User: A glycine, with no side chain to cover the backbone, lies among the strands of this site on hemagglutinin from Pseudomonadota.

The target is MNDTDAVNYAQLKRSVEEANTYTDQKMGEMNSKIKGVENKMSGGIASAMAMAGLPQAYAPGANMTSIAGGTFNGESAVAIGVSMVSESGGWVYKLQGTSNSQGDYSAAIGAGFQW

The starting minibinder, 85 residues long, is ESEEEILRRLFKMQGRFTLEFARDALAEIREEEDKEKARKKAEIKFRMFSNYYKLMEAYFEVFGDRELEEEFKEVYEEFKRELAQ

Backbone model:
């Protein structure tokens, strides 16, 4: 074994170690981003759960304002909504909004017909 | 009643309800004697109001409800003053 072979082996080994260190750093950064995305998604689910809890008007010609809460995986949301029923009772309309613990907002609008 | 008028009524009801909630929150903040507790309340309620304000922005732009928009602007500035204390 000559000195050039030993130096080349040492350089290769150090380069592999540096690549592994870089990879570990990038994996850590990615894990942090994944957790952040998970939290944002959990907030969105909490918002949807809060919306699902909102009651609506049901009597012909009635209007309703409503509030509900939701929680999912440590995130929470508050929803407020309004609804109205046509004078005939056949159509129901609603508009919903939320604010969640991730600082995000969401909205939904719906219409339905019943017979 | 047209689809346009239905949307106008829904958004107007939502905006009025939002203002009622926000004004009650401002009164609670102003009655709070503990300044740090009042600031924390104001931060939470301002974030909530700001989110509902964003929901209403399309309504203000599309339907031109200047009266309701000015009420939202007034309440927005009231929250900012509470946070500045």
């Amino acid at each position: 074994m000559n000195d050039t072979d030993a130096v080349n082996y040492a350089q290769l080994k150090r380069s592999v170690e540096e690549a592994n260190t870089y990879t570990d750093q990038k994996m850590g950064e990615m894990n942090s981003k994944i957790k952040g995305v998970e939290n944002k998604m959990s907030g969105g689910i909490a918002s949807a759960m809060a919306m699902a809890g909102l009651p609506q008007a049901y009597a012909p010609g009635a209007n309703m304002t409503s509030i509900a809460g939701g929680t999912f995986n440590g995130e929470s949301a508050v929803a407020i909504g309004v609804s109205m029923v046509s004078e005939s009772g056949g159509w129901v309309y609603k508009l919903q909004g939320t604010s969640n613990s991730q600082g995000d907002y969401s909205a939904a609008i719906g219409a339905g017909f019943q017979w | 009643e047209s689809e346009e008028e239905i949307l106008r009524r829904l958004f107007k009801m939502q905006g009025r309800f939002t203002l009622e909630f926000a004004r009650d929150a401002l009164a609670e903040i102003r009655e709070e004697e503990d300044k740090e507790k009042a600031r924390k309340k104001a931060e939470i309620k301002f974030r909530m109001f700001s989110n509902y304000y964003k929901l209403m922005e399309a309504y203000f732009e599309v339907f031109g409800d200047r009266e309701l928009e000015e009420e939202f602007k007034e309440v927005y500035e009231e929250f900012k003053r509470e946070l500045a204390q």

How do they meet?

Model: Every structure and effect on binding here comes from computation rather than experiment. The binder's second helix crosses that glycine, target Gly97, and nearby Ser99 and Tyr105. Its first helix covers a hydrophobic stretch including target Ile80, Val82, Met84 and Leu95. Each candidate is made from, and compared with, the incumbent, the best design so far.

User: After the binder mutation Asn51→Tyr, does binding go down?

Model: Yes, predicted binding falls sharply. Asn51, on the second helix, hydrogen-bonds to target Ser99 and rests against Tyr105. With tyrosine, no reliable complex emerges, perhaps because the ring is too large for this spot.

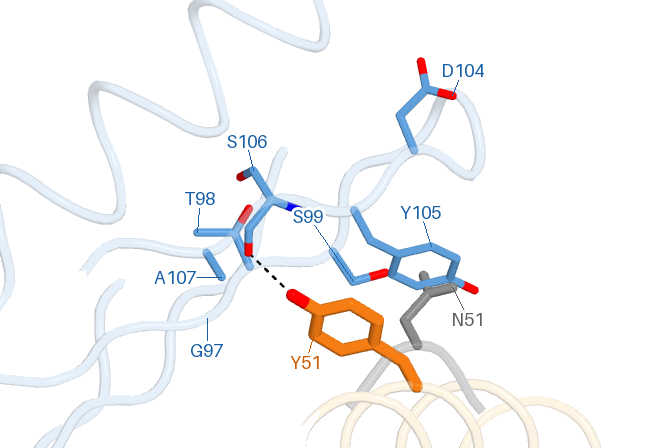
Asn51→Tyr near target Ser99 and Tyr105, with the old side chain gray, the new one orange and target residues blue. Only one of the repeated predictions is pictured each time, with dashes for its possible hydrogen bonds; the discussion ignores those that don't recur across predictions.

User: Is Asn51→Leu expected to increase affinity?

Model: No, a large decrease is expected, and the binder's placement is uncertain. Leucine is about the size of asparagine but cannot hydrogen-bond to target Ser99, which suggests that polarity matters here.

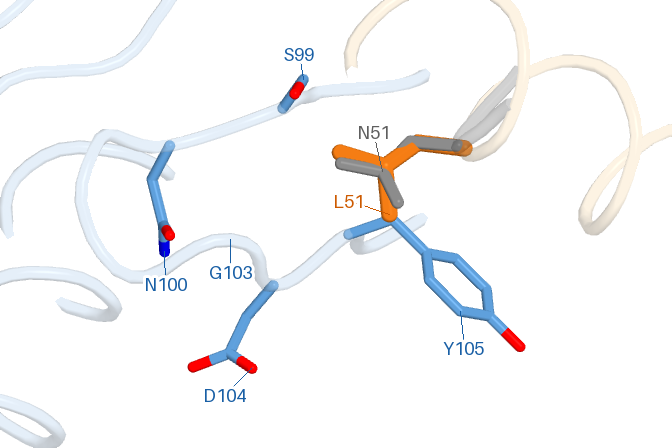
Asn51→Leu, laid onto the earlier design's pose, beside target Ser99 and Tyr105.

User: Is binding stronger or weaker with Asn51→Met + Tyr52→Phe?

Model: Much weaker, by prediction, with no dependable pose. Binder Tyr52 hydrogen-bonds to the target backbone at Val78, Ile80 and Gly97. The pair removes both its hydroxyl and the Asn51 amide, so neither mutation can be blamed alone.

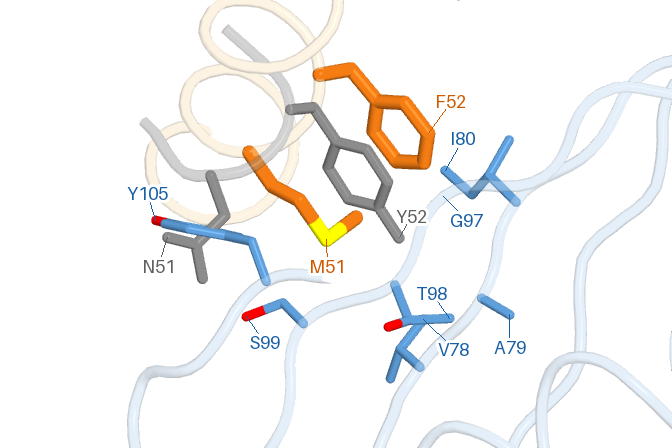
Asn51→Met + Tyr52→Phe with target Val78, Ile80, Gly97 and Ser99.

User: What is the effect of Met48→Thr?

Model: Neutral, as modelled. Met48, on the second helix, leans on target Val78, whereas the shorter threonine only grazes Val78 and Ser99. Binder Gln14 also stops packing against target Ile80, and Tyr52 loses its bond to Val78, apparently at little cost. The starting design remains the incumbent.

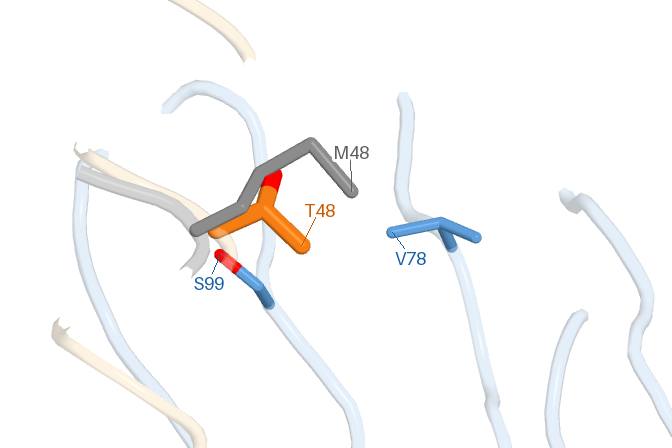
Met48→Thr beside target Val78 and Ser99.

User: Does binding drop after Phe11→Val?

Model: Yes, the predicted drop is steep. Phe11, on the first helix, lies against target Leu95. The valine candidate has no clear placement; a short, branched side chain may reach less far and support the helix less well.

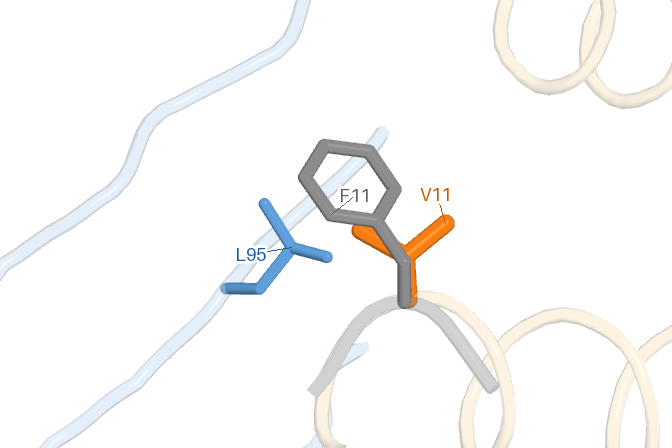
Phe11→Val next to target Leu95.

User: Should Tyr52→Val + Leu55→Asp raise affinity?

Model: No, a large loss is expected, and the complex is poorly defined. On the second helix, Tyr52 covers target Ile80, Gly97 and Thr98, while Leu55 meets Ala107. Removing the ring, putting a charge on a nonpolar contact, or both could be responsible.

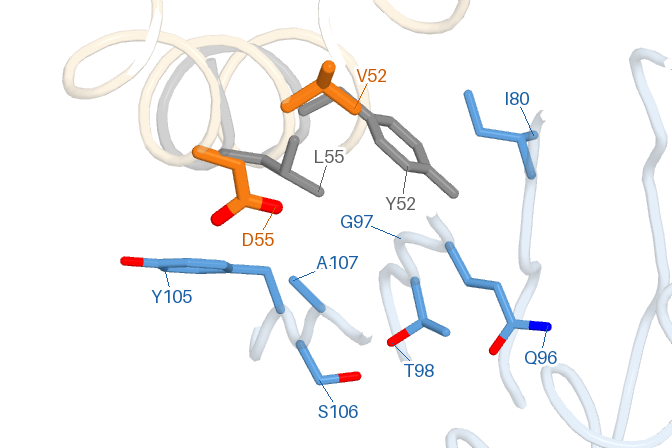
Tyr52→Val + Leu55→Asp, overlaid on the earlier pose, with target Ile80, Gly97 and Ala107.

User: Which word fits binding with Leu10→Ala, stronger or weaker?

Model: Weaker, by a wide predicted margin. From the first helix, Leu10 nestles among target Met84, Tyr93, Lys94 and Leu95. Alanine gives no trustworthy pose, plausibly because a methyl group cannot fill that space.

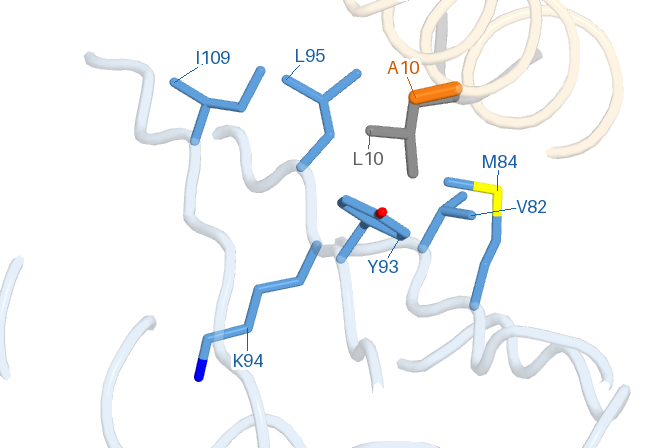
Leu10→Ala among target Met84, Tyr93, Lys94 and Leu95.

User: What is the effect of Phe17→Ala?

Model: Positive, in the prediction. Phe17, on the first helix, touches target Thr65, Ser66 and Ile80, while alanine keeps only Thr65. The contacts alone do not explain the gain, though the ring may fit awkwardly against small polar residues. Ala17 is carried forward.

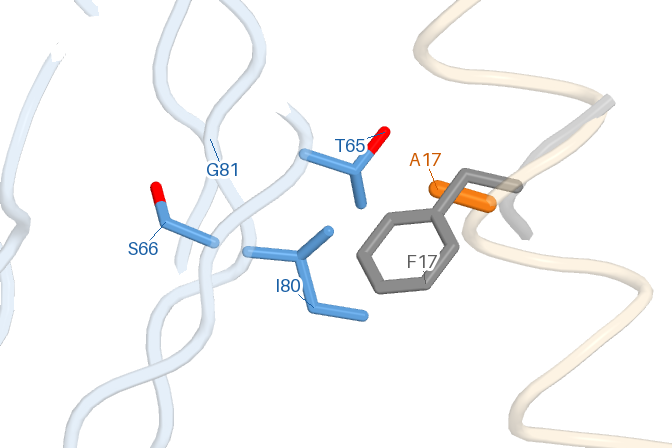
Phe17→Ala near target Thr65, Ser66 and Ile80.

User: With Tyr52→Phe, does binding go down?

Model: No, computed binding goes up instead. Phenylalanine gives up the hydrogen bonds to the target backbone but still covers Ile80, Gly97 and Thr98, and adds Ser99. The ring seems to be what counts, and the hydroxyl may not repay the cost of burying it. This also casts suspicion on Met51 in the earlier pair, although that candidate still had Phe17. Phe52 joins the incumbent.

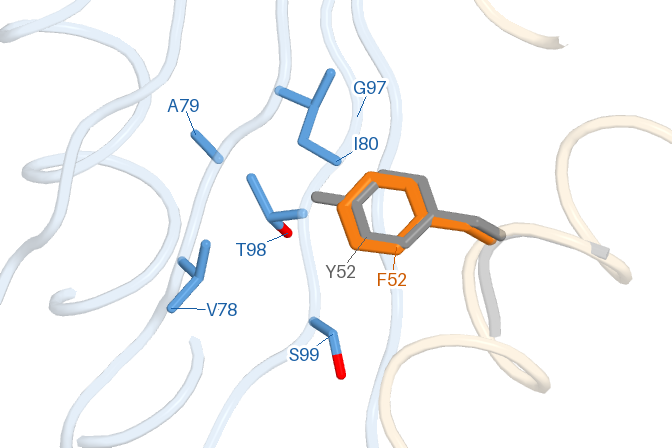
Tyr52→Phe with target Ile80, Gly97, Thr98 and Ser99.

User: Is higher affinity expected from Phe52→Leu?

Model: No, a decrease is expected. Leucine retains target Ile80, Gly97 and Thr98 but loses Ser99, and new contacts from binder Leu55 to target Gly97, Tyr105 and Ser106 do not compensate. A flat ring probably suits the bare backbone at a glycine better.

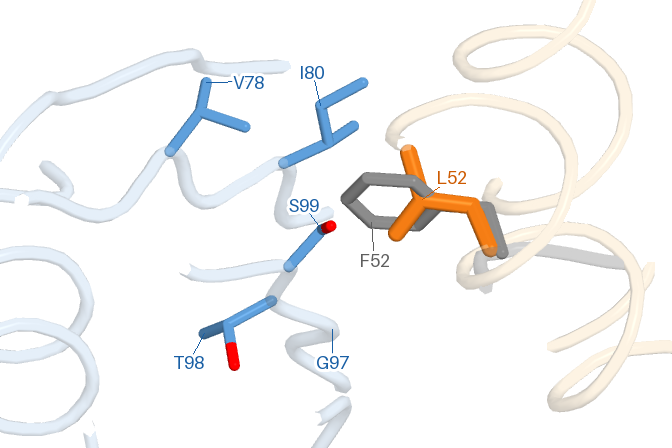
Phe52→Leu near target Ile80, Gly97 and Ser99.

User: Stronger or weaker binding for Gln14→Leu + Glu57→Leu?

Model: Stronger, as predicted. On the first helix, Leu14 forfeits glutamine's bond to the backbone of target Ile80 but stays against Ile80, Val82 and Leu95, fitting company for a nonpolar side chain. Position 57, on the second helix, has no lasting target contact before or after.

Elsewhere, binder Leu10 gains target Val82, Asn51 bonds to the backbone of target Asp104, and Leu55 trades target Ala107 for Gly97. The credit cannot be divided, and both mutations are kept.

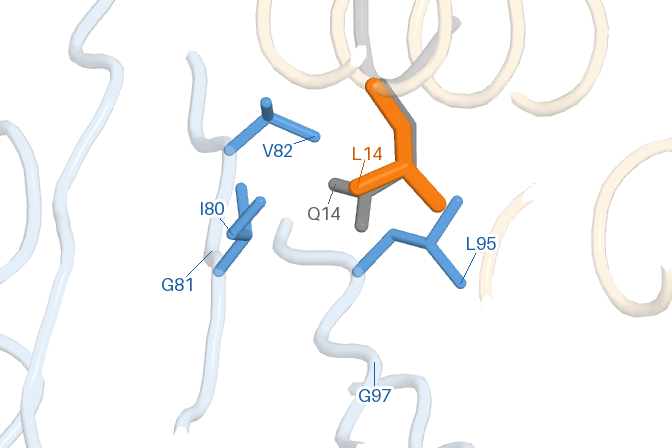
Gln14→Leu among target Ile80, Val82 and Leu95.

User: How does Asn51→Ser affect binding?

Model: Neutral is the prediction. Serine preserves the hydrogen bond to target Ser99 and the contact with Tyr105, though not the bond to Asp104. Binder Met48 picks up target Ile80, Leu55 adds target Ser106, and Phe52 leaves Ser99. A small polar side chain appears sufficient, but the incumbent keeps Asn51.

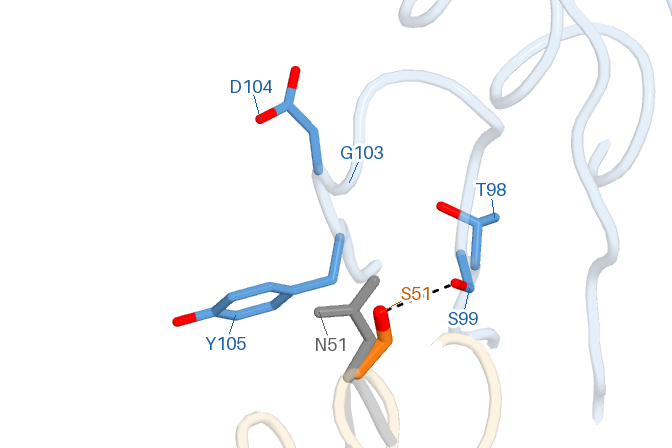
Asn51→Ser beside target Ser99, Asp104 and Tyr105.

User: Does binding fall after Met48→Ile?

Model: No, modelled binding rises. Isoleucine meets target Val78 and Ser99, just as methionine does in the incumbent, while binder Asn51 loses its bond to target Asp104 and Phe52 its contact with Ser99. Those changes leave the gain unexplained; a less flexible hydrophobic side chain may sit more snugly. Ile48 is carried forward.

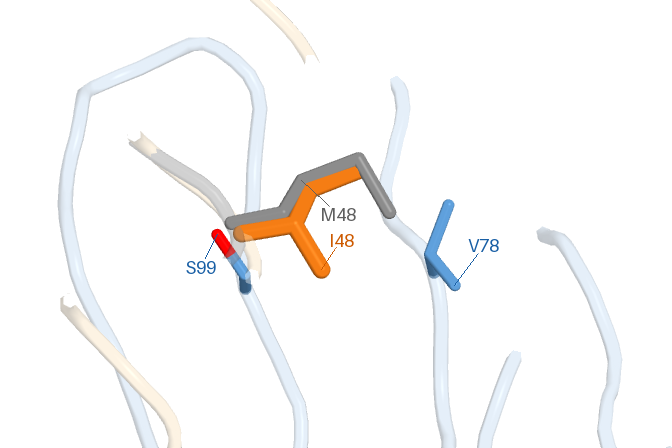
Met48→Ile next to target Val78 and Ser99.

User: Is Leu55→Phe expected to improve affinity?

Model: No, a large decline is expected. Binder Leu55 now lies against target Gly97, Tyr105 and Ser106, whereas phenylalanine meets Leu95 and Ala107 instead. The ring may be too bulky for leucine's place.

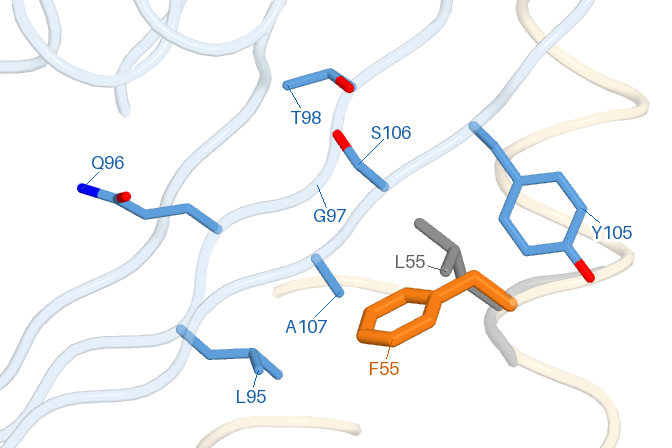
Leu55→Phe with target Leu95, Gly97, Tyr105 and Ala107.

User: On this incumbent, does Leu10→Ala make binding stronger or weaker?

Model: Weaker, according to the prediction. Alanine holds on to target Leu95 but lets go of Met84, Tyr93 and Lys94, and binder Ile6 also loses Met84. The penalty is milder than before, perhaps because the rest of the interface now holds the binder in place.

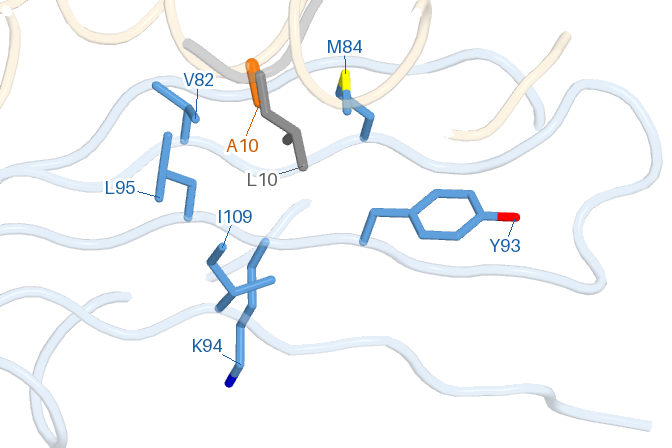
Leu10→Ala near target Met84, Tyr93 and Leu95.

User: What verdict describes the effect of Phe52→Val?

Model: Negative, and heavily so in the prediction, with no settled pose. Valine is probably too short to replace the ring across target Ile80, Gly97 and Thr98.

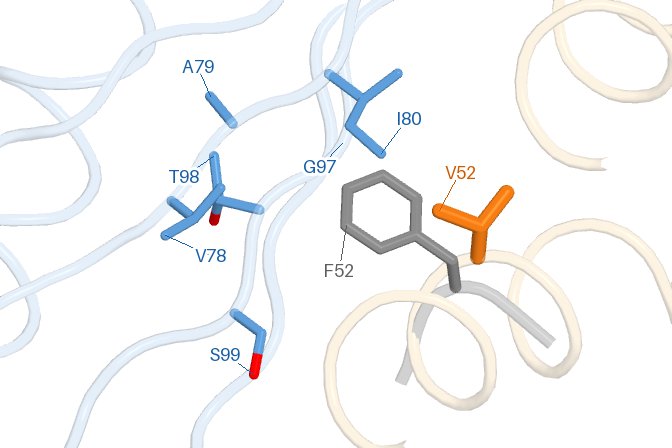
Phe52→Val beside target Ile80, Gly97 and Thr98.

User: After Phe52→Arg, does binding go down?

Model: Yes, computed binding plunges, and the binder cannot be placed reliably. Arginine has length to spare, but it would presumably bury a charge where the ring covers target Ile80 and Gly97.

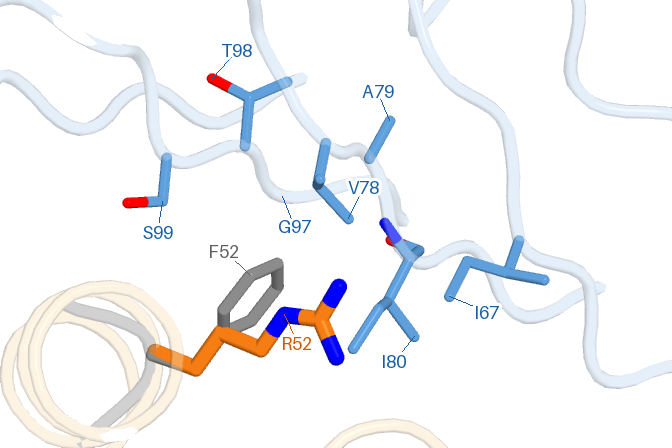
Phe52→Arg, superimposed on the earlier pose, with target Val78, Ile80 and Gly97.

User: Should affinity increase with Phe11→Leu + Met13→Thr?

Model: No, a decrease is expected. Leu11 still touches target Leu95. Met13, also on the first helix, spans target Asn63, Val82 and Met84, while threonine reaches only Val82. That shorter reach could explain the loss, but neither mutation is tested alone.

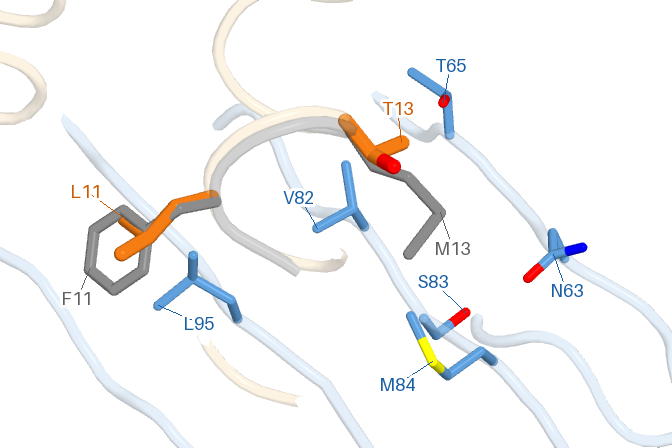
Phe11→Leu + Met13→Thr with target Asn63, Val82, Met84 and Leu95.

User: Which design is best overall?

Model: The one carrying Gln14→Leu + Phe17→Ala + Met48→Ile + Tyr52→Phe + Glu57→Leu. It has a confidently modelled interface and is predicted to bind far better than the start.

Its sequence is ESEEEILRRLFKMLGRATLEFARDALAEIREEEDKEKARKKAEIKFRIFSNFYKLMLAYFEVFGDRELEEEFKEVYEEFKRELAQ

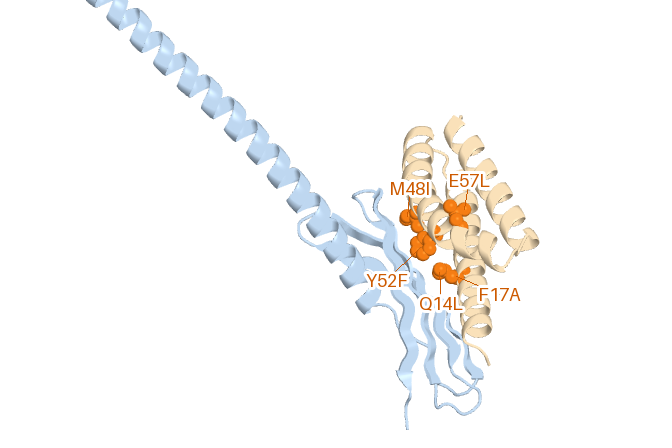
The whole final complex, with the target pale blue, the binder pale orange and side chains that differ from the start as orange spheres.

User: What does this target want from a binder?

Model: The predictions favor a mostly hydrophobic face, closely sized to the target's strands. On the binder's first helix, that means Leu10 against target Met84, Tyr93 and Leu95, Phe11 beside Leu95, and a small residue at 17. Met13 and Leu14 cover the area around target Val82, though the evidence for each comes from paired mutations.

On the second helix, they favor isoleucine at 48 against target Val78, phenylalanine at 52 over target Ile80 and Gly97, and leucine at 55. Position 51 is the polar exception, where asparagine or serine can hydrogen-bond to target Ser99.

They argue against small side chains at 10 and 11, bulky or nonpolar ones at 51, aliphatic or charged replacements for the ring at 52, and phenylalanine at 55. Extra contacts are no goal in themselves, since several predicted gains come with a contact or hydrogen bond removed.